# A minibinder against a mycobacterial GP-PDE domain protein

The surface covered by the binder comprised two strands of the target, the loop joining them, and a neighbouring helical patch, with acidic side chains at its rim. The target was a GP-PDE domain-containing protein from Mycobacteriaceae, and the binder had 89 residues. None of the designs was made or assayed; all structures and binding effects were computed.

Target sequence: MPLFLDLKQQPAGPVVGAVADVLRRTGAVARTTIYSTDAEITDRALQQGDLIVAESRDLTRQRLLNLALAHRCEPPPRPGTWAGFELHRELTVTEQFTLGVGASEVVADLWDPESVQCFTSAPGSRVLGFAVNTEDDYRLATKIGLDAVLVDSPRAARQWR

Starting binder, the first lead: MKFELDFEMKDHYVKIEGEVKDGVLILNIYVLNLSRGILFPFIIFHPVKNVTREEVEKMVEALIDDIKEKFGDKESKVEVEFKWSGSSN

Predicted structure:
């Protein structure tokens, strides 16, 4: 069973080192993905050499928005990497236009068949939907081809399968 | 002075509503992604001074080219008609 660890604690070096040591002792390295919105934690996790590290939120967000705005799968996904984002998200999008910065407040379902196809076009890359908390959201995640979801109640989610 | 226009690209519908008020060109740009049903309602505030309708149209035509490039349809030929209302100044 895959495990996702969301690391937020500082200082990044000692925390990541301790987590890596636990995963190595328990034989869990190959089934555990490290995720963090903190780039220092992500960088330290990559420096371990043997940890599976999810794509940063900033890169995932950028690719999802480029797809939604322009059908551009950019930046290209990295092979063998998990990426995660909410199924439903309120966003402030800014674009630089010739007449100035345009700002947009958007509620967007950024995961769809196109974005899943883009992310999974890299070999072994997989996608995760966050905040999947209703049966309708679970059905949607399955329909669009997400590889996994995070739910608040695993017991309730078993009834949706 | 106020205007509106709209146009359609391959997978996007765009509506622009503009107003020149108190030395500012205010642009509301509604970009609807047709295949995904996502609406992006951008707003821009651009300082202006003593502009004519023709000058505003040239500025907005450049904006339309920029929109075409950003939303992946640079080569689309779009014909737009500015629907002006209000005072010329």
């Amino acid at each position: 069973m895959p495990l996702f660890l969301d690391l937020k604690q500082q200082p990044a070096g000692p925390v990541v080192g301790a987590v890596a040591d636990v995963l190595r002792r328990t034989g869990a390295v190959a089934r555990t993905t490290i995720y963090s919105t903190d780039a220092e934690i992500t960088d330290r996790a990559l420096q371990q050499g043997d940890l599976i590290v999810a794509e940063s939120r900033d890169l995932t967000r950028q690719r999802l928005l480029n797809l939604a705005l322009a059908h551009r799968c950019e930046p290209p996904p990295r092979p063998g990497t998990w990426a995660g984002f909410e199924l439903h998200r309120e966003l402030t999008v800014t674009e630089q236009f010739t007449l100035g910065v345009g700002a947009s407040e958007v509620v967007a379902d950024l995961w769809d068949p196109e974005s899943v196809q883009c992310f999974t076009s890299a070999p072994g890359s997989r996608v995760l939907g966050f905040a999947v908390n209703t049966e309708d959201d679970y059905r949607l995640a399955t329909k669009i081809g997400l590889d996994a979801v995070l739910v608040d109640s695993p017991r309730a989610a078993r009834q949706w399968r | 002075m106020k205007f509106e226009l709209d146009f359609e690209m391959k997978d996007h519908y765009v509506k622009i509503e503009g107003e020149v008020k108190d030395g500012v060109l205010i642009l509301n740009i509604y970009v609807l992604n047709l295949s995904r049903g996502i609406l992006f309602p951008f707003i821009i505030f651009h300082p202006v001074k003593n502009v004519t309708r023709e000058e505003v149209e040239k500025m907005v035509e450049a904006l339309i080219d920029d929109i075409k490039e950003k939303f992946g349809d640079k080569e689309s030929k779009v014909e737009v008609e500015f629907k002006w209302s209000g005072s010329s100044n």

Mutations always refer to the binder, and each step was compared with the current lead.

1. With F42→L in place, predicted binding fell sharply. On the binder's fourth strand, F42 had lain against target V93, E95, F97 and G102 to S104. The leucine variant could not be placed reliably on the target, suggesting that this broad site needed the flat face of a ring.

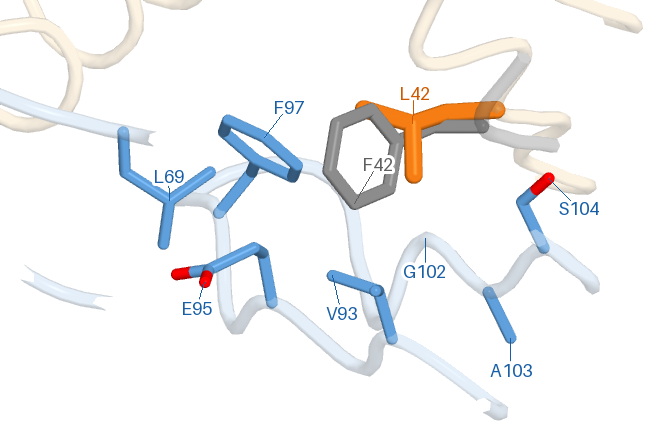
F42→L beside target L69, V93, E95, F97 and G102 to S104, with the old side chain gray, the new one orange and target residues blue. In every panel, a dashed line is a polar contact in that particular model; the description keeps to bonds found in a majority of the models.

2. The I43→M variant's predicted binding paralleled that of the current lead. I43 had shared a backbone hydrogen bond with target A103, whereas methionine only grazed V101 to A103. Neither that bond nor the branched side chain seemed essential.

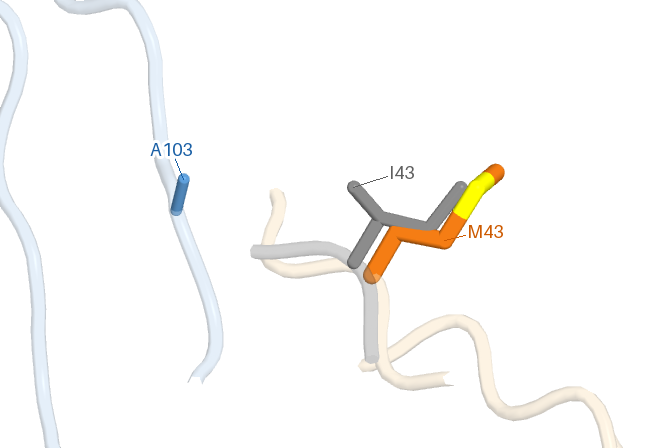
I43→M near target A103.

3. F40→L yielded a looser binder in the prediction. F40, also on the fourth strand, had rested on target A68, L69 and V106. With leucine, no dependable bound arrangement emerged; the smaller side chain probably underfilled this nonpolar patch.

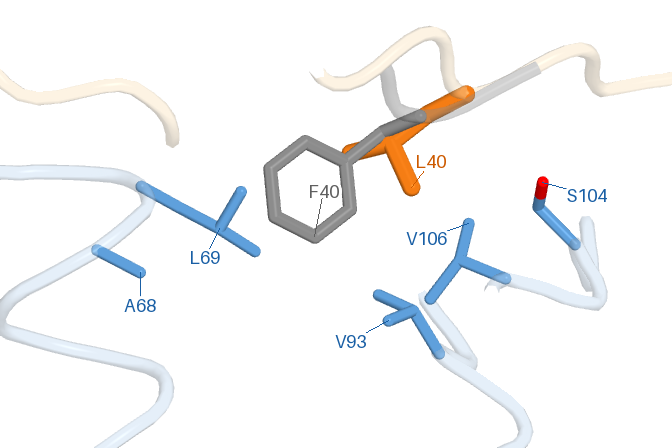
F40→L among target A68, L69, V93, S104 and V106.

4. Compared with the current lead, the binder carrying M59→Y showed essentially no change in computed affinity. Both residues met target L99 from the binder's helix, which evidently had room for a ring. Elsewhere, binder F40, I43 and D66 lost contacts with target A68, A103 and T98, respectively, at no clear cost.

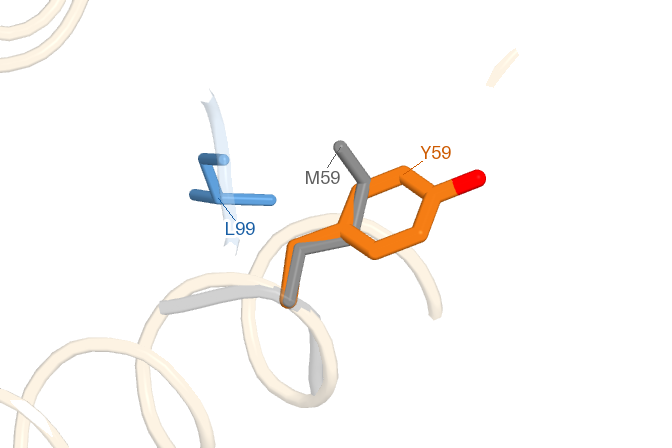
M59→Y beside target L99.

5. I38→L + H46→F + E69→D + G72→Y counted as a loser for predicted binding. Binder position 38 lost its hold on target A108. F46 still touched target L99 but could not make histidine's hydrogen bond to its backbone, and D69 lost a backbone bond to target R72. Binder Y72 engaged that arginine instead, and new contacts formed with target A70 and H71. The net loss could not be assigned to one mutation.

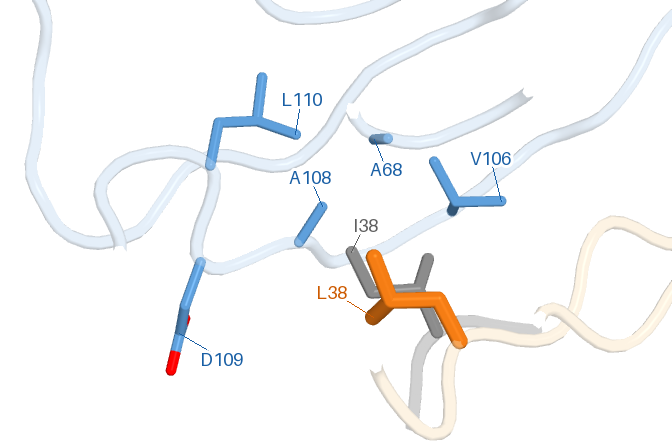
I38→L near target A68, V106 and A108 to L110.

6. R36→K was a gain for predicted binding and entered the current lead. This loop arginine had touched target A68, bonded to the backbone of D109 and L110, and formed a salt bridge with D112. Lysine gave up the backbone bonds but kept A68 and paired with both D112 and E114. Its compact charged tip may have fitted better between the acids.

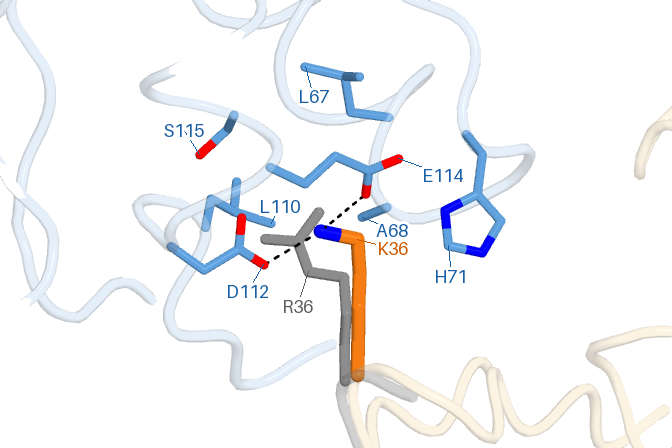
R36→K among target L67, A68, H71, L110, D112, E114 and S115.

7. With I38→V + F42→L + I43→L + F45→Y in place, modelled binding dropped steeply, and the binder had no well-defined position on the target. All lay on the fourth strand, where F45 had only brushed target L99. Removing the F42 ring could have sufficed, as in step 1, although the other mutations may have contributed.

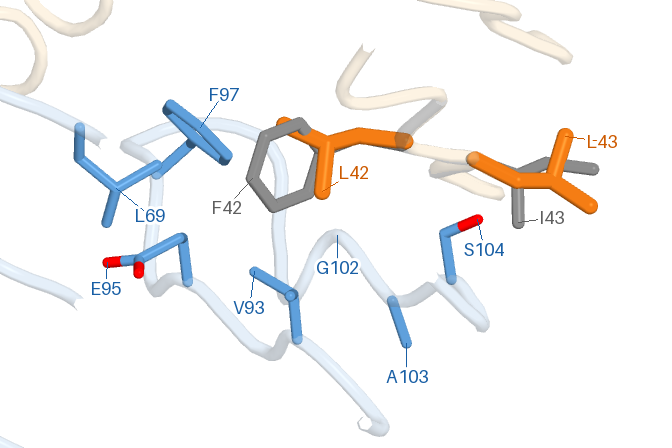
F42→L + I43→L near target L69, V93, E95, F97 and G102 to S104.

8. The I44→M variant roughly matched the current lead in predicted binding. Methionine kept isoleucine's contacts with target F97, L99 and G100 and extended to V101 and G102, while binder L27 lost touch with target L99. Longer reach along the loop brought no evident benefit.

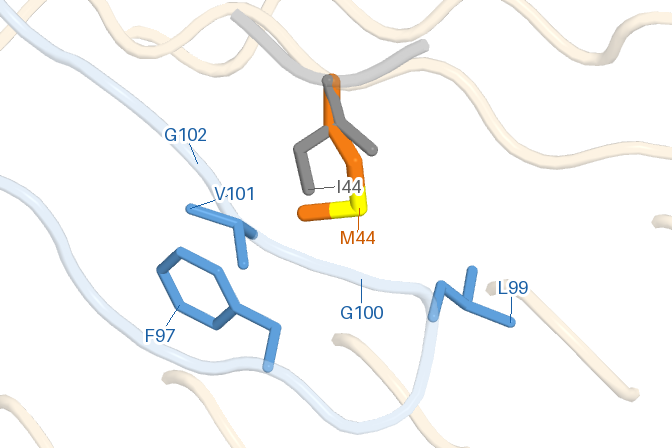
I44→M against target F97 and L99 to G102.

9. M59→L yielded a binder computed to be about equivalent to the current lead. Leucine covered target L99 as methionine and tyrosine had, suggesting that this contact needed some nonpolar surface but no particular shape.

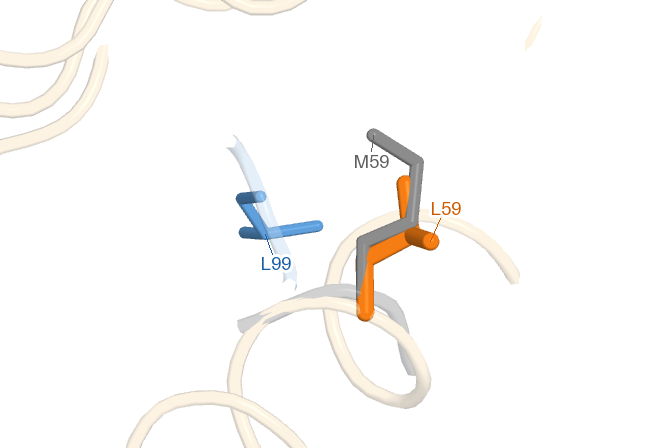
M59→L beside target L99.

10. Relative to the current lead, the binder carrying I38→V showed a loss of predicted affinity. Isoleucine had sat against target A108; valine, one carbon shorter, only skimmed V106 and A108. An alanine offers little side chain to meet, so the binder probably had to supply the reach.

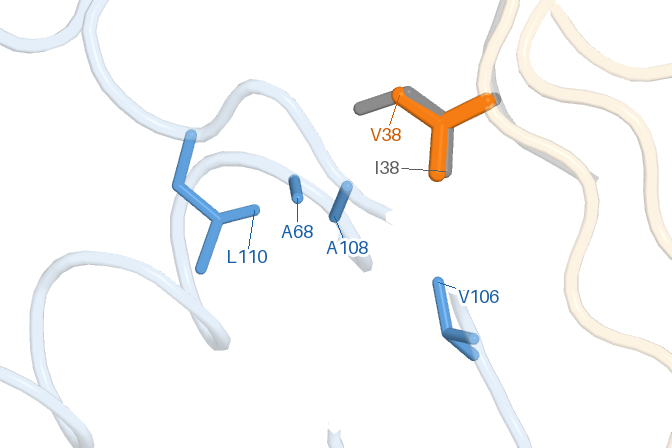
I38→V near target A68, V106, A108 and L110.

11. N33→L was judged neutral for predicted binding. On the third strand, a hydrogen bond to the backbone of target A68 gave way to nonpolar contact with the same residue. Binder K36 lost contact with A68, while binder F71 reached target F97. These exchanges apparently balanced.

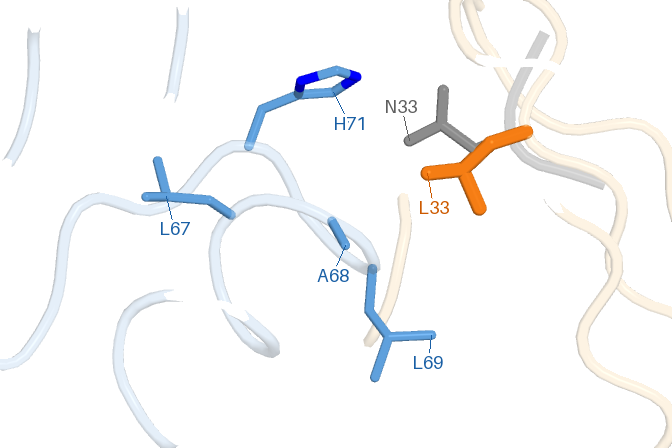
N33→L beside target L67, A68, L69 and H71.

12. K70→L amounted to a gain for modelled binding and was carried forward. From the binder's helix, lysine had touched target F97 and made backbone-mediated hydrogen bonds with R72 and Q96. Leucine dropped those bonds and settled against L69, E95 and F97, plausibly burying more nonpolar surface. Nearby, binder P41 and D66 gained hydrogen bonds to target S104 and T98, while L27 slipped off target L99, I43 lost its bond to A103, and D66 packed less against T98.

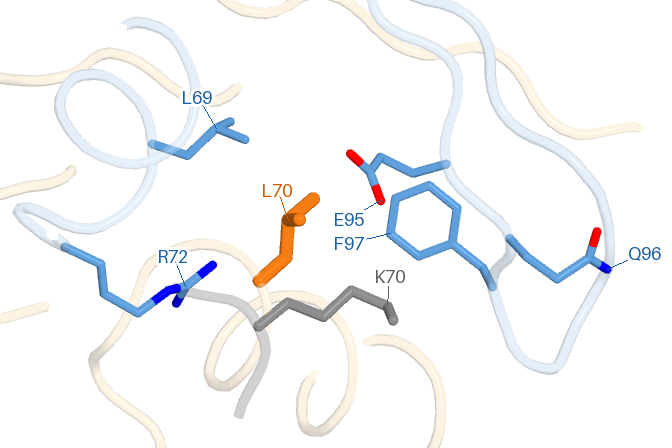
K70→L among target L69, R72, E95, Q96 and F97.

13. With D11→R + N28→R + I43→V + S88→N in place, predicted binding rose, and this variant became the current lead. R11 lay against target H71, to which aspartate had hydrogen-bonded, and binder N33 and K36 also gained contacts with that histidine. Positions 28 and 88 made no lasting contact, and 43 remained marginal. The regrouping around H71 was a plausible cause, but no mutation was tested alone.

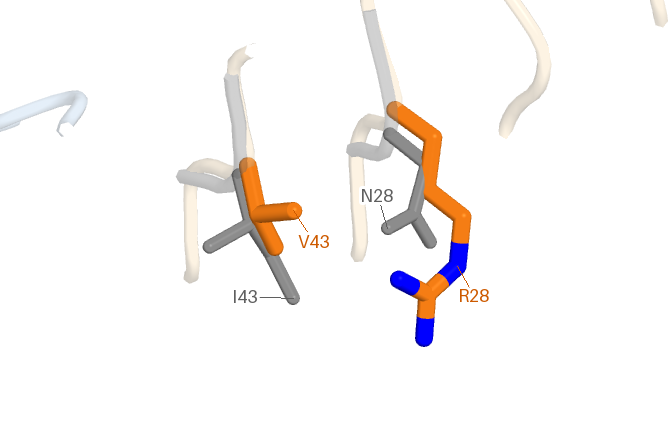
I43→V + N28→R, with no target residue close enough to be drawn.

14. The S87→G variant's computed binding stayed level with that of the current lead. Neither residue engaged the target from the binder's tail, so there was no contact to gain or lose.

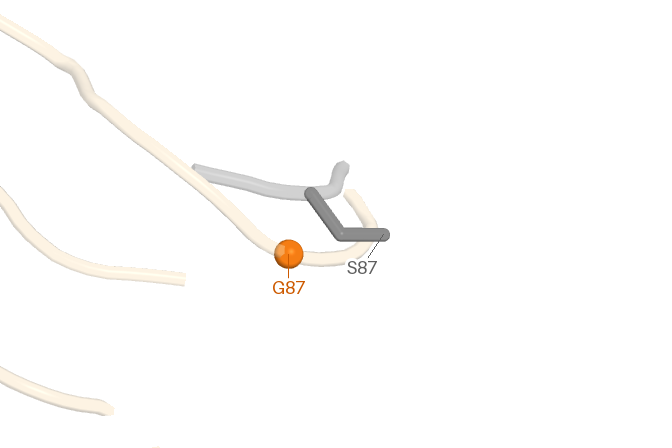
S87→G, with no target residue close enough to be drawn.

15. H12→R + F42→W + M59→Q + L70→S yielded a much looser binder in the prediction. R12 kept the bond to target L69's backbone and added one to H71. W42 covered much of phenylalanine's site, and Q59 still met target L99. S70, however, abandoned target L69, E95 and F97. That vacancy was a likely cost, though strain from the larger ring could not be excluded.

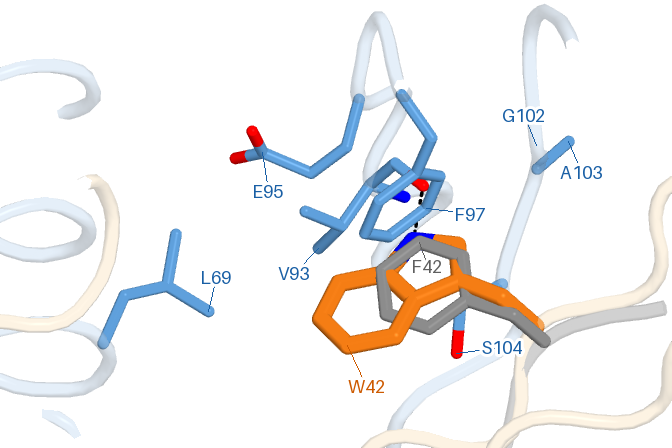
F42→W among target L69, V93, E95, F97 and G102 to S104.

16. Compared with the current lead, the binder carrying H12→Y + V43→D + F45→M + L70→I showed a large loss of predicted affinity. Y12 kept the backbone bond and leaned on target L69 and H71, while binder K36 lost H71. I70 retained target E95 and F97 but missed L69, and positions 43 and 45 stayed peripheral. These modest contact changes did not explain so large a loss. Aspartate and isoleucine may have suited the binder's strand and helix poorly.

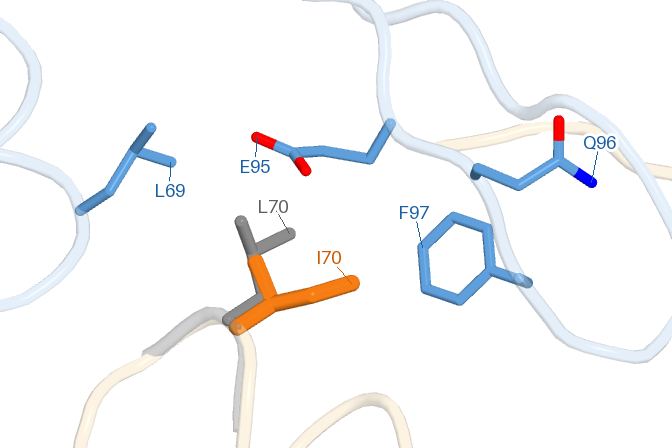
L70→I near target L69, E95, Q96 and F97.

The best design overall came from step 13 and carried D11→R + N28→R + R36→K + I43→V + K70→L + S88→N. It was predicted to bind far better than the starting design, with a confidently modelled interface.

Final binder: MKFELDFEMKRHYVKIEGEVKDGVLILRIYVLNLSKGILFPFVIFHPVKNVTREEVEKMVEALIDDIKELFGDKESKVEVEFKWSGSNN

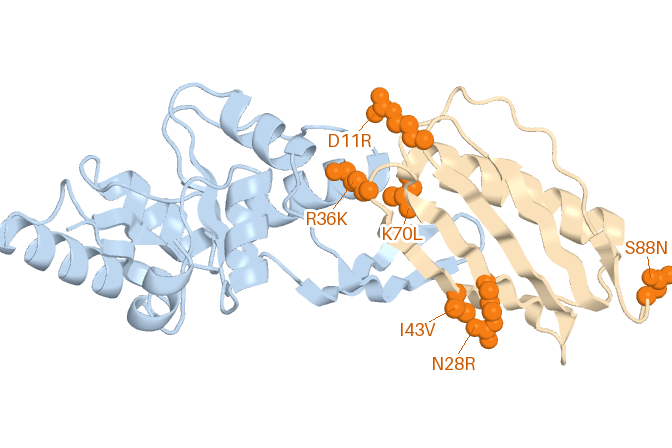
The final complex, with the target pale blue, the binder pale orange and side chains differing from the start as orange spheres.

The predictions favored a nonpolar strand backed by a helix, with polar contacts at the rim. Binder F40 and F42 appeared to anchor the strand, the first over target A68, L69 and V106, the second between V93 to F97 and G102 to S104. I38 supplied the reach to target A108. Leucine was preferred to lysine at binder position 70, against target L69, E95 and F97, and lysine to arginine at 36, beside target D112 and E114.

Binder I44, H46, M59, L63 and D66 enclosed the target's F97 to G100 stretch, while R11, H12 and N33 met A68, L69 and H71. Positions 33, 43, 44 and 59 tolerated the single, largely nonpolar replacements tried. The clearest changes to avoid were leucine in place of either anchoring phenylalanine and valine at 38; replacing L70 was also suspect, though tested only in combination.